# A nanobody on the helical face of a RelE/StbE toxin

The surface covered by this nanobody was a largely helical face of a RelE/StbE family addiction module toxin from Parabacteroides, where hydrophobic side chains lay among lysines and glutamines. Everything said here about structures and binding was derived from computed models, not from measurements.

Target sequence: MVKLVWTTCARKQLKNIKQYYKEMASEKVAMSIILQIQQTAQLLTDQPCLGKLEPALINEPEGFRSIIEGNYKIVYWVEKNTIRIVTVFDTRQAPDKLKNLFNL

Starting nanobody: QVQLVESGGGLVQAGGSLRLSCAASGNIFGVYRMGWYRQTPGSQRELVATILAIDTNYAGNTNYVDSVKGRFTISGDNAKNTVYLQMSSLKPEDTAVYYCNLQRVDEDDLELYNYWGQGTQVTVSS

Folding the sequences together gives this model.
């Protein structure tokens, strides 16, 4: 069974997303969006390579992949039987901001 | 604590119909997704259908695996906090144990929690 691990950065991004939609709409809307992100990430335990290689991080040795859920890109990599979610990136931002999160 | 109890499984001939029920009880509130998974021996559980719920209001988005689209319908009864899977035009390959599932994100840690029923056998004979 493949394990799913959310890094501290990724958990912080989920909290930021929740707060944003709580303020812009409602807590119910915020929790619906978080649920959808979590459900899409859970698909990776069955299909670790479901996401495509992330172009913004193509030169990194980890082989970062991403999968889209709504306005968000779930960025992860696979280490043996562990999927590590490293960030949840708002796709409405410029792609260079994703590189900047990794100091690239 | 969440409890899920399935019912409505059984033996049916190909082309027939069944309706599965999943009654949910316990601490159920907020935003969650209920649905059905199925499993044959030696395989992983696979998604069949889901429906989004908010405080027992089952009017949210539905999702189906391609193999059941047009044949199965997921719905809910708000008053009974019960989700149904209406299965029509059943095929022998639909034979499986069907499990009710509830998925909810905890408001504090934002982790996904899964709750499962005991399963109900559906057998479709040719």
């Amino acid at each position: 069974m493949v394990k799913l691990v959310w890094t501290t950065c990724a958990r912080k991004q989920l909290k930021n997303i929740k707060q944003y939609y709580k303020e812009m709409a409602s807590e119910k809307v915020a929790m619906s969006i978080i649920l959808q992100i979590q459900q899409t990430a859970q698909l990776l335990t069955d299909q670790p390579c479901l996401g495509k290689l992330e172009p913004a991080l193509i030169n990194e040795p980890e082989g970062f992949r991403s999968i889209i859920e709504g306005n968000y890109k779930i960025v992860y990599w696979v280490e043996k039987n562990t999927i590590r979610i490293v960030t949840v990136f708002d796709t409405r931002q410029a792609p260079d901001k994703l590189k900047n999160l990794f100091n690239l | 604590q969440v409890q899920l109890v399935e019912s409505g499984g059984g033996l049916v001939q190909a082309g027939g119909s069944l309706r599965l029920s999943c009654a949910a009880s316990g601490n159920i509130f907020g935003v969650y997704r209920m649905g059905w998974y199925r499993q044959t021996p030696g395989s992983q559980r696979e998604l069949v259908a889901t429906i989004l719920a908010i405080d027992t209001n089952y009017a949210g988005n539905t999702n189906y695996v391609d193999s059941v689209k047009g044949r199965f319908t997921i719905s809910g009864d708000n008053a009974k906090n019960t989700v149904y899977l209406q299965m029509s035009s059943l095929k022998p390959e639909d034979t499986a144990v069907y499990y009710c599932n509830l998925q909810r994100v905890d408001e504090d840690d934002l982790e996904l929690y899964n709750y499962w029923g005991q399963g109900t056998q559906v057998t479709v004979s040719s």

Residues are numbered sequentially along each chain, without an antibody numbering scheme. In the starting model, the binder's CDR1 and CDR2 loops met target residues K28, M31, S32 and Q39. CDR3 lay across the target's L14, K15, K18, M31, I34 and L35 and reached Q38, Q39 and Q42. Each round introduced substitutions into the best design so far, called the parent sequence, and was judged against it.

## Round 1: L52Q

With L52Q in CDR2, the nanobody was predicted to bind better. The leucine had only grazed target residues S32 and L35, whereas glutamine formed a hydrogen bond to S32. An amide probably made better use of a position within reach of a hydroxyl group. This variant became the parent sequence.

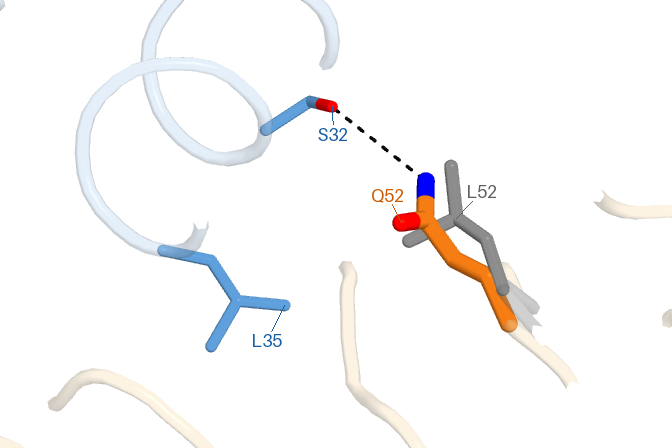
L52Q beside target S32 and L35, with the old side chain gray, the new one orange and target residues blue. Each close-up shows one of several predicted models, with close polar atoms joined by dashes; some don't hold up in repeat predictions, and the text doesn't count them.

## Round 2: Q52Y/I54N/L110S

The predicted effect of Q52Y/I54N/L110S was strongly negative, and no reliable complex emerged. In the parent sequence, Q52 had bonded to target S32, I54 had rested against K28, and CDR3 residue L110 had lain among L14, K15, K18 and M31. The substitutions replaced an amide partner and removed hydrophobic surface from both loops, but their separate costs could not be resolved.

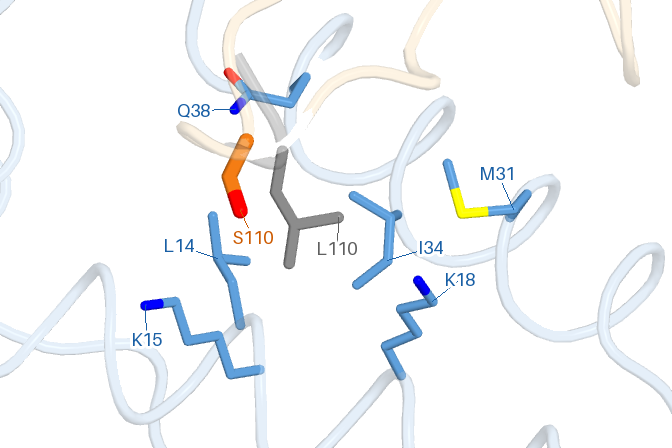
L110S, overlaid on the parent's pose, with target L14, K15, K18, M31, I34 and Q38.

## Round 3: V105I

The CDR3 variant V105I was predicted to bind worse. Isoleucine touched the same target residues as valine, namely M31, I34, L35 and Q38, while the binder's E107 lost contact with M31. The extra carbon found no new partner and may have nudged the loop out of a snug fit.

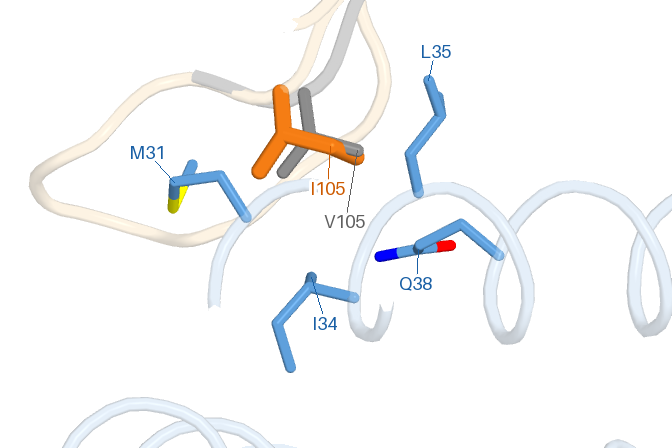
V105I among target M31, I34, L35 and Q38.

## Round 4: R33Q

R33Q, in CDR1, had a positive predicted effect. Arginine had been hydrogen-bonded to target Q39 in the starting design, but in the parent sequence it merely leaned against that residue. Glutamine restored the bond, perhaps because a shorter, neutral side chain was easier to accommodate there. The substitution was carried forward alongside L52Q.

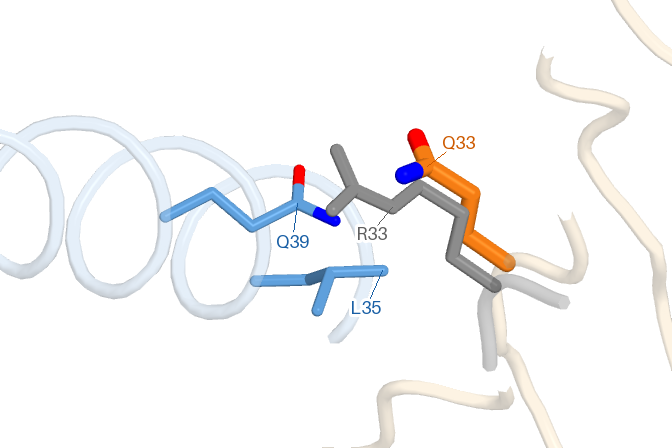
R33Q next to target L35 and Q39.

## Round 5: D106E/L110Y/E111F

Predicted binding was far worse for the CDR3 combination D106E/L110Y/E111F, which could not be placed on the target with confidence. D106 had been marginal to the interface, but L110 had occupied the patch around target L14 and I34, and E111 had formed a salt bridge with R11. Crowding by tyrosine and loss of the charge pair were both plausible causes.

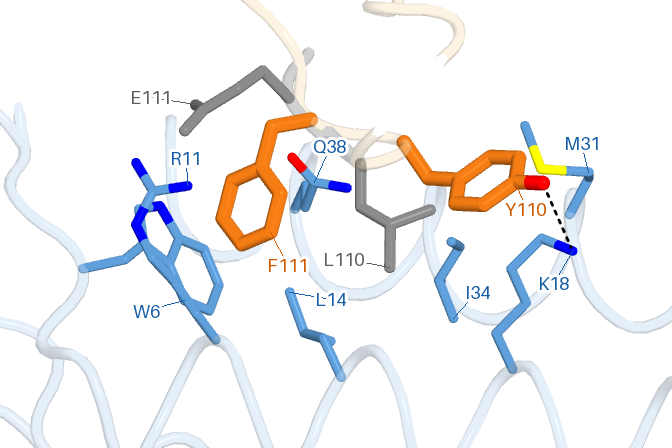
L110Y/E111F with target residues including R11, L14, K18 and I34.

## Round 6: V31Y

For V31Y in CDR1, the predicted effect was negative. Valine had fitted against target K28, M31 and S32. Tyrosine kept S32 and reached L35 but gave up K28 and M31, suggesting that the ring could not use the valine's niche in this binding orientation.

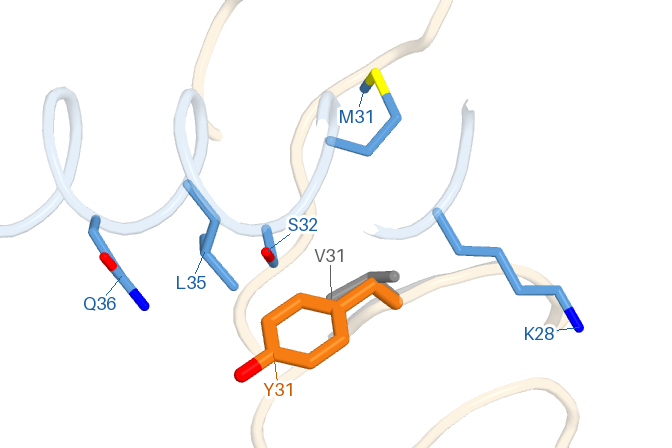
V31Y near target K28, M31, S32 and L35.

## Round 7: E111D

E111D left predicted binding essentially unchanged. Aspartate, like glutamate, formed a salt bridge with target R11, so this CDR3 position apparently tolerated a shorter acid. The parent sequence retained E111.

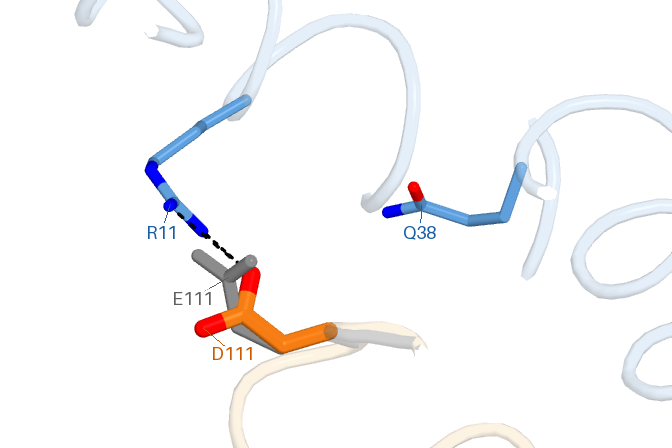
E111D with target R11 and Q38.

## Round 8: L110R

The single substitution L110R was predicted to bind much worse, and its models gave no dependable binding mode. Leucine had nestled against target L14, M31, I34, K15 and K18, with its backbone hydrogen-bonded to Q38. Arginine would have brought a positive charge into a hydrophobic patch flanked by lysines, a likely reason for the loss.

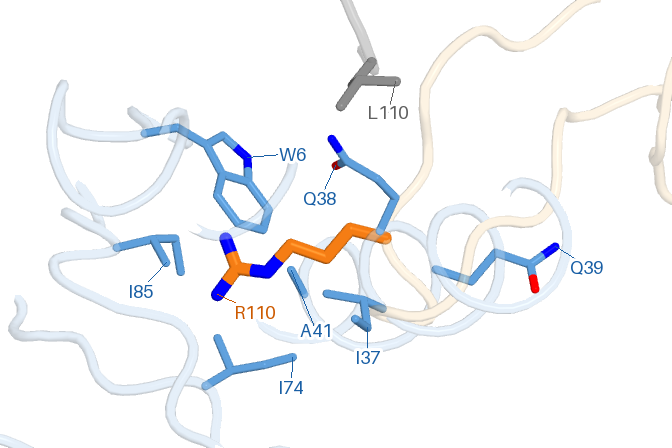
L110R, overlaid on the parent's pose, with target residues including W6, I37, Q38 and I74.

## Round 9: L112S

L112S in CDR3 had a large negative predicted effect. Leucine had spanned target Q38, Q39 and Q42, whereas serine reached only Q38. The binder also lost the hydrogen bond from Q103 to target Q39 and the contact between V105 and target I34, despite small gains around its own Q33 and Q44. Glutamines offer nonpolar stems as well as polar tips, and leucine may have braced the loop by covering them.

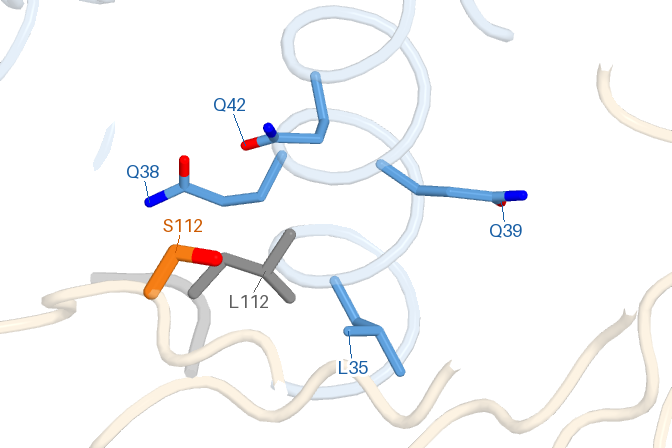
L112S facing target L35, Q38, Q39 and Q42.

## Round 10: Q33L/L110M/L112S

Together, Q33L/L110M/L112S gave a design predicted to bind far worse. L33 exchanged the hydrogen bond to target Q39 for nonpolar contact with L35 and Q39. M110 retained L14, K15 and the backbone bond to Q38 but lost K18, M31 and I34, while S112 scarcely reached Q38. The nanobody moved on the target, and its Q103 no longer bonded to Q39. Since L112S had been very costly alone, it may have accounted for much of the decline.

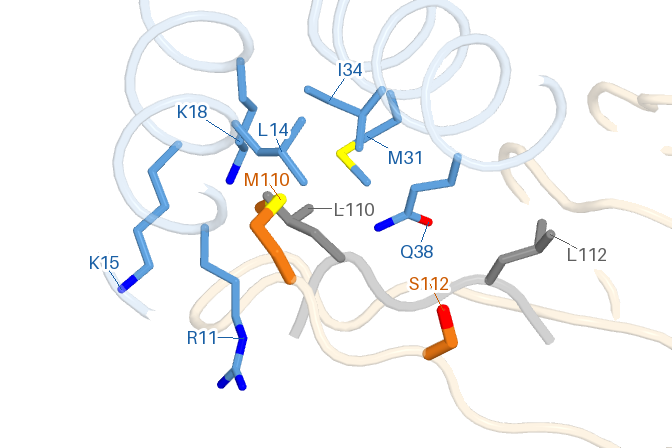
L110M/L112S with target residues including L14, K15, I34 and Q38.

## Round 11: D55L

Predicted binding was worse with D55L in CDR2. Aspartate had formed a salt bridge with target K28, and leucine found no lasting partner. The binder's Q52 regained its intermittent hydrogen bond to S32, but this apparently did not make up for the lost charge pair.

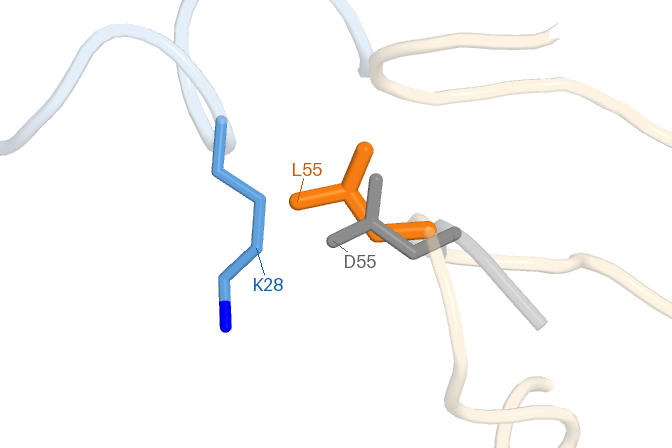
D55L opposite target K28.

## Round 12: Y32F

The predicted effect of Y32F was neutral. Both rings only brushed target L35, so the hydroxyl of this CDR1 tyrosine seemed to contribute little. The parent sequence stayed as it was.

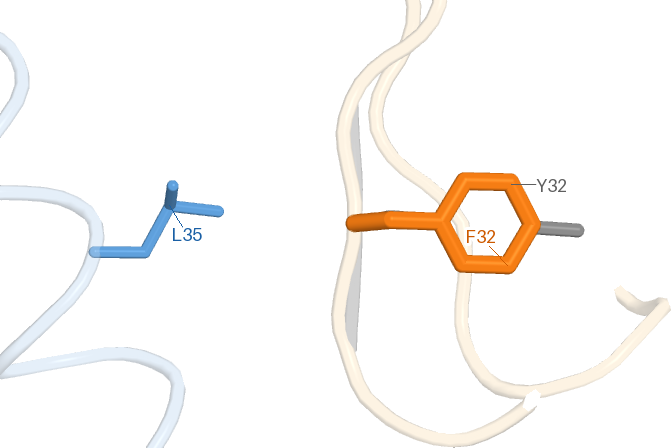
Y32F near target L35.

## Round 13: Q33F/D106Y/L110M

Q33F/D106Y/L110M was predicted to bind much worse. F33 lay against target L35, Q36 and Q39 but could not keep glutamine's hydrogen bond, and Y106 remained as peripheral as the aspartate. Both M110 and the binder's V31 ended up out of contact with target M31. Hydrogen bonds appeared from binder Q52 to S32 and from N114 to Q42, so the contacts did not readily explain the size of the loss.

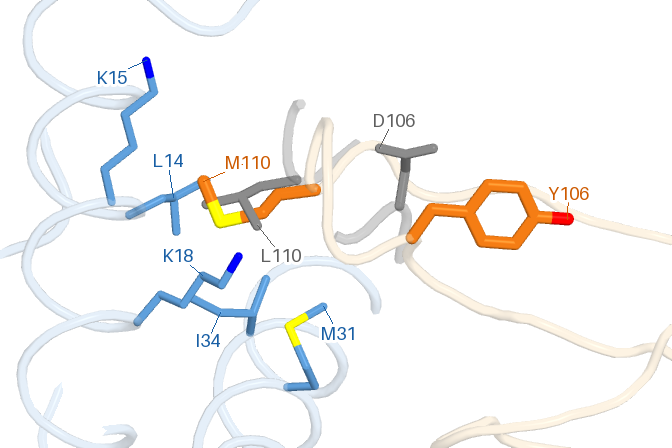
L110M and D106Y with target L14, K15, K18, M31 and I34.

## Round 14: V31I/D55N/L112R

A strongly negative effect was predicted for V31I/D55N/L112R, with no trustworthy arrangement of the complex. The combination enlarged the valine beside target M31, neutralized the partner of K28, and put a charge where leucine had covered Q38, Q39 and Q42. Rounds 6, 9 and 11 had shown each position to be sensitive, so any of these could have contributed.

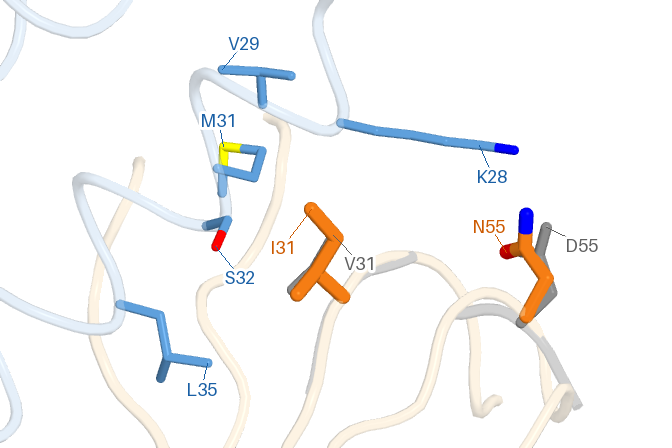
V31I/D55N, overlaid on the parent's pose, with target K28, M31, S32 and L35.

## Round 15: D106Y/E111R/L112Y

The nanobody bearing D106Y/E111R/L112Y was predicted to bind far worse. Position 106 still hardly met target M31, and Y112 kept Q38 and Q42 but lost Q39. R111 replaced the salt bridge to target R11 with two neighboring positive charges. Repulsion was a reasonable explanation, although the charge reversal was not tested alone.

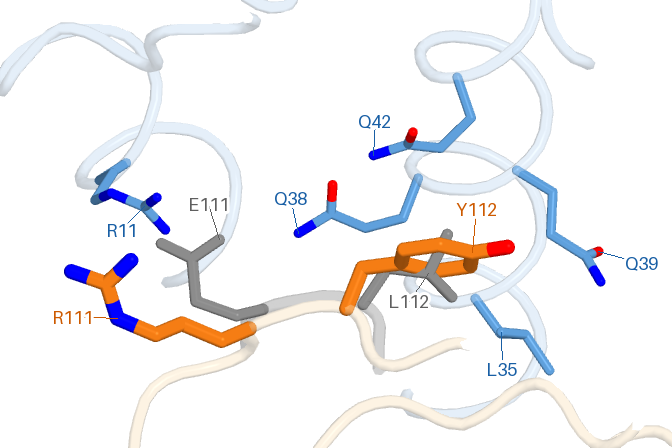
L112Y/E111R with target R11, Q38, Q39 and Q42.

## Round 16: V31Y/Q33L/M34V

The CDR1 combination V31Y/Q33L/M34V had a positive predicted effect. Y31 touched only target M31, L33 traded the hydrogen bond to Q39 for contact with L35 and Q39, and position 34 stayed clear of the target. The nanobody settled into a different orientation, in which framework residue Q44 met target M1 and hydrogen-bonded to N81 and the backbone of V2. In exchange, binder V105 left I34 and L35, and Q103 released Q39.

V31Y had been unfavorable alone, and Q33L had appeared in an unfavorable combination. The gain therefore seemed to depend on context, possibly through the new framework contacts, and could not be assigned to one substitution. This variant became the parent sequence.

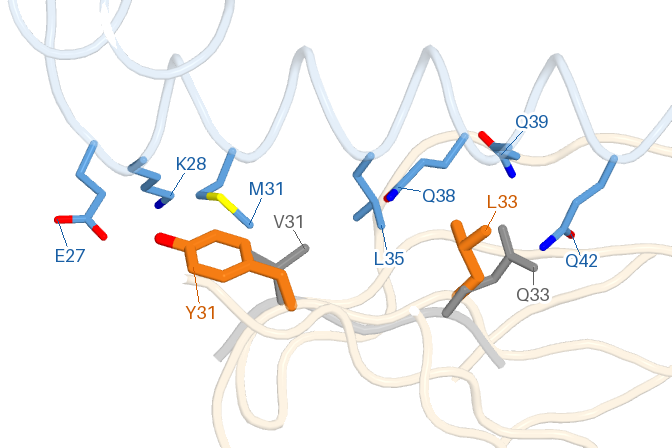
V31Y/Q33L with target M31, L35 and Q39, the earlier binder overlaid on the new pose.

## Round 17: T50N

With T50N in CDR2, predicted binding became much worse. Asparagine kept the threonine's hydrogen bond to target Q39 and pressed more closely against that residue, while framework L47 lost contact with target L43. The longer side chain may have wedged the surfaces apart, showing how a preserved hydrogen bond can accompany a poorer fit.

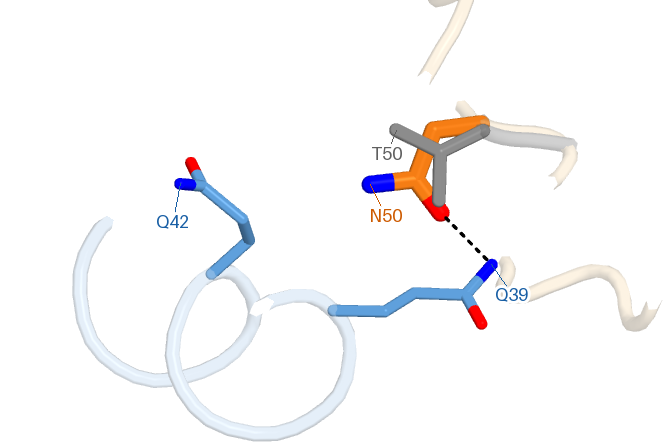
T50N beside target Q39 and Q42.

## Round 18: Y32L/L33D/L112F

For Y32L/L33D/L112F, the predicted effect was negative and large. L32 remained marginal, D33 hydrogen-bonded to target Q39 but abandoned L35, and F112 reached Q42 as well as Q38. The binder reoriented, recovering the bond from its Q103 to Q39 while its Q44 lost M1, V2 and N81. The local gains apparently failed to offset the loss of nonpolar and framework contacts.

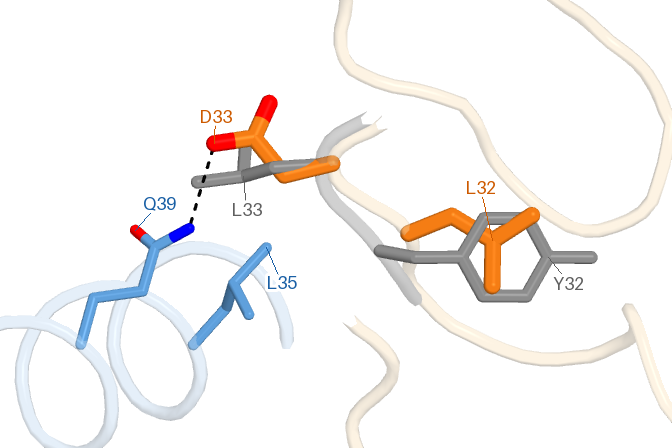
L33D/Y32L with target L35 and Q39, the earlier binder overlaid on the new pose.

## Round 19: L110M

L110M on its own was predicted to bind about as well as the parent sequence. Methionine kept target L14 and K15 and gained R11 and K18, but lost M31, I34 and the backbone bond to Q38. Elsewhere, binder Y37 bonded to Q42 and E107 touched M31, while L112 left Q38. These exchanges seemed to balance, and leucine was retained.

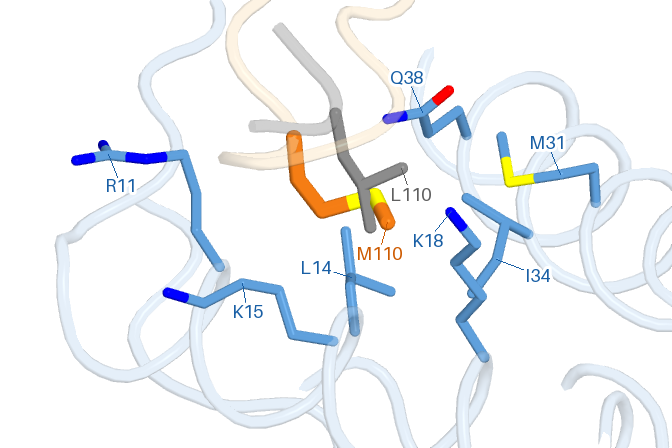
L110M among target R11, L14, K15, K18, M31, I34 and Q38.

## What the predictions favored

The best design was that of round 16, which differed from the start by V31Y/R33L/M34V/L52Q. It was predicted to bind far better than the starting nanobody, with a confidently modelled interface.

Final nanobody: QVQLVESGGGLVQAGGSLRLSCAASGNIFGYYLVGWYRQTPGSQRELVATIQAIDTNYAGNTNYVDSVKGRFTISGDNAKNTVYLQMSSLKPEDTAVYYCNLQRVDEDDLELYNYWGQGTQVTVSS

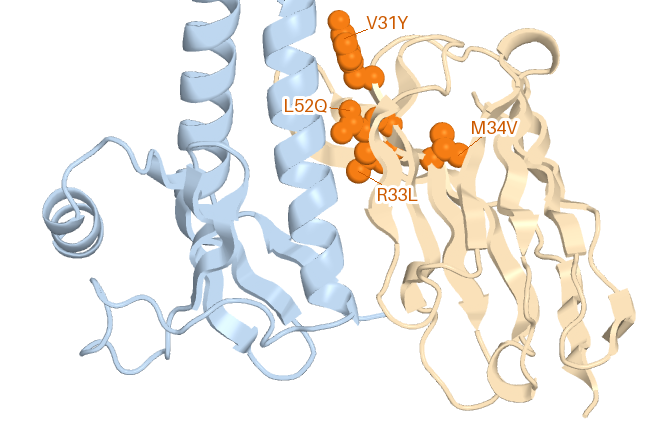
The final complex, with the target pale blue, the binder pale orange and side chains that differ from the start as orange spheres.

Along CDR3, the predictions favored aliphatic side chains of well-matched size. Binder position 110 suited leucine, or equally methionine, against the target patch around L14 and K15. Position 112 was best served by leucine at Q38, and valine was preferred to isoleucine at 105. Before the change in orientation, acids were favored at 55, opposite target K28, and apparently at 111, opposite R11, although neither salt bridge persisted in the final model.

Around target Q36 and Q39, the models favored neutral hydrogen-bonding partners: threonine at binder position 50 and glutamine at 52, which had moved over from S32, supported by N61. Y31 and L33 covered target M31 and L35, but were favored only as a set with V34. The framework extended the interface, with Q44 at the target's N terminus and N81, and L47 against Q42 and L43.

The predictions argued against a positive charge at 110 and probably at 111, against serine at 112, and against even slightly larger side chains at 50 and 105. Overall, they favored a binder that covered this face with closely fitting nonpolar groups and met its glutamines with hydrogen bonds that did not disturb the surrounding fit.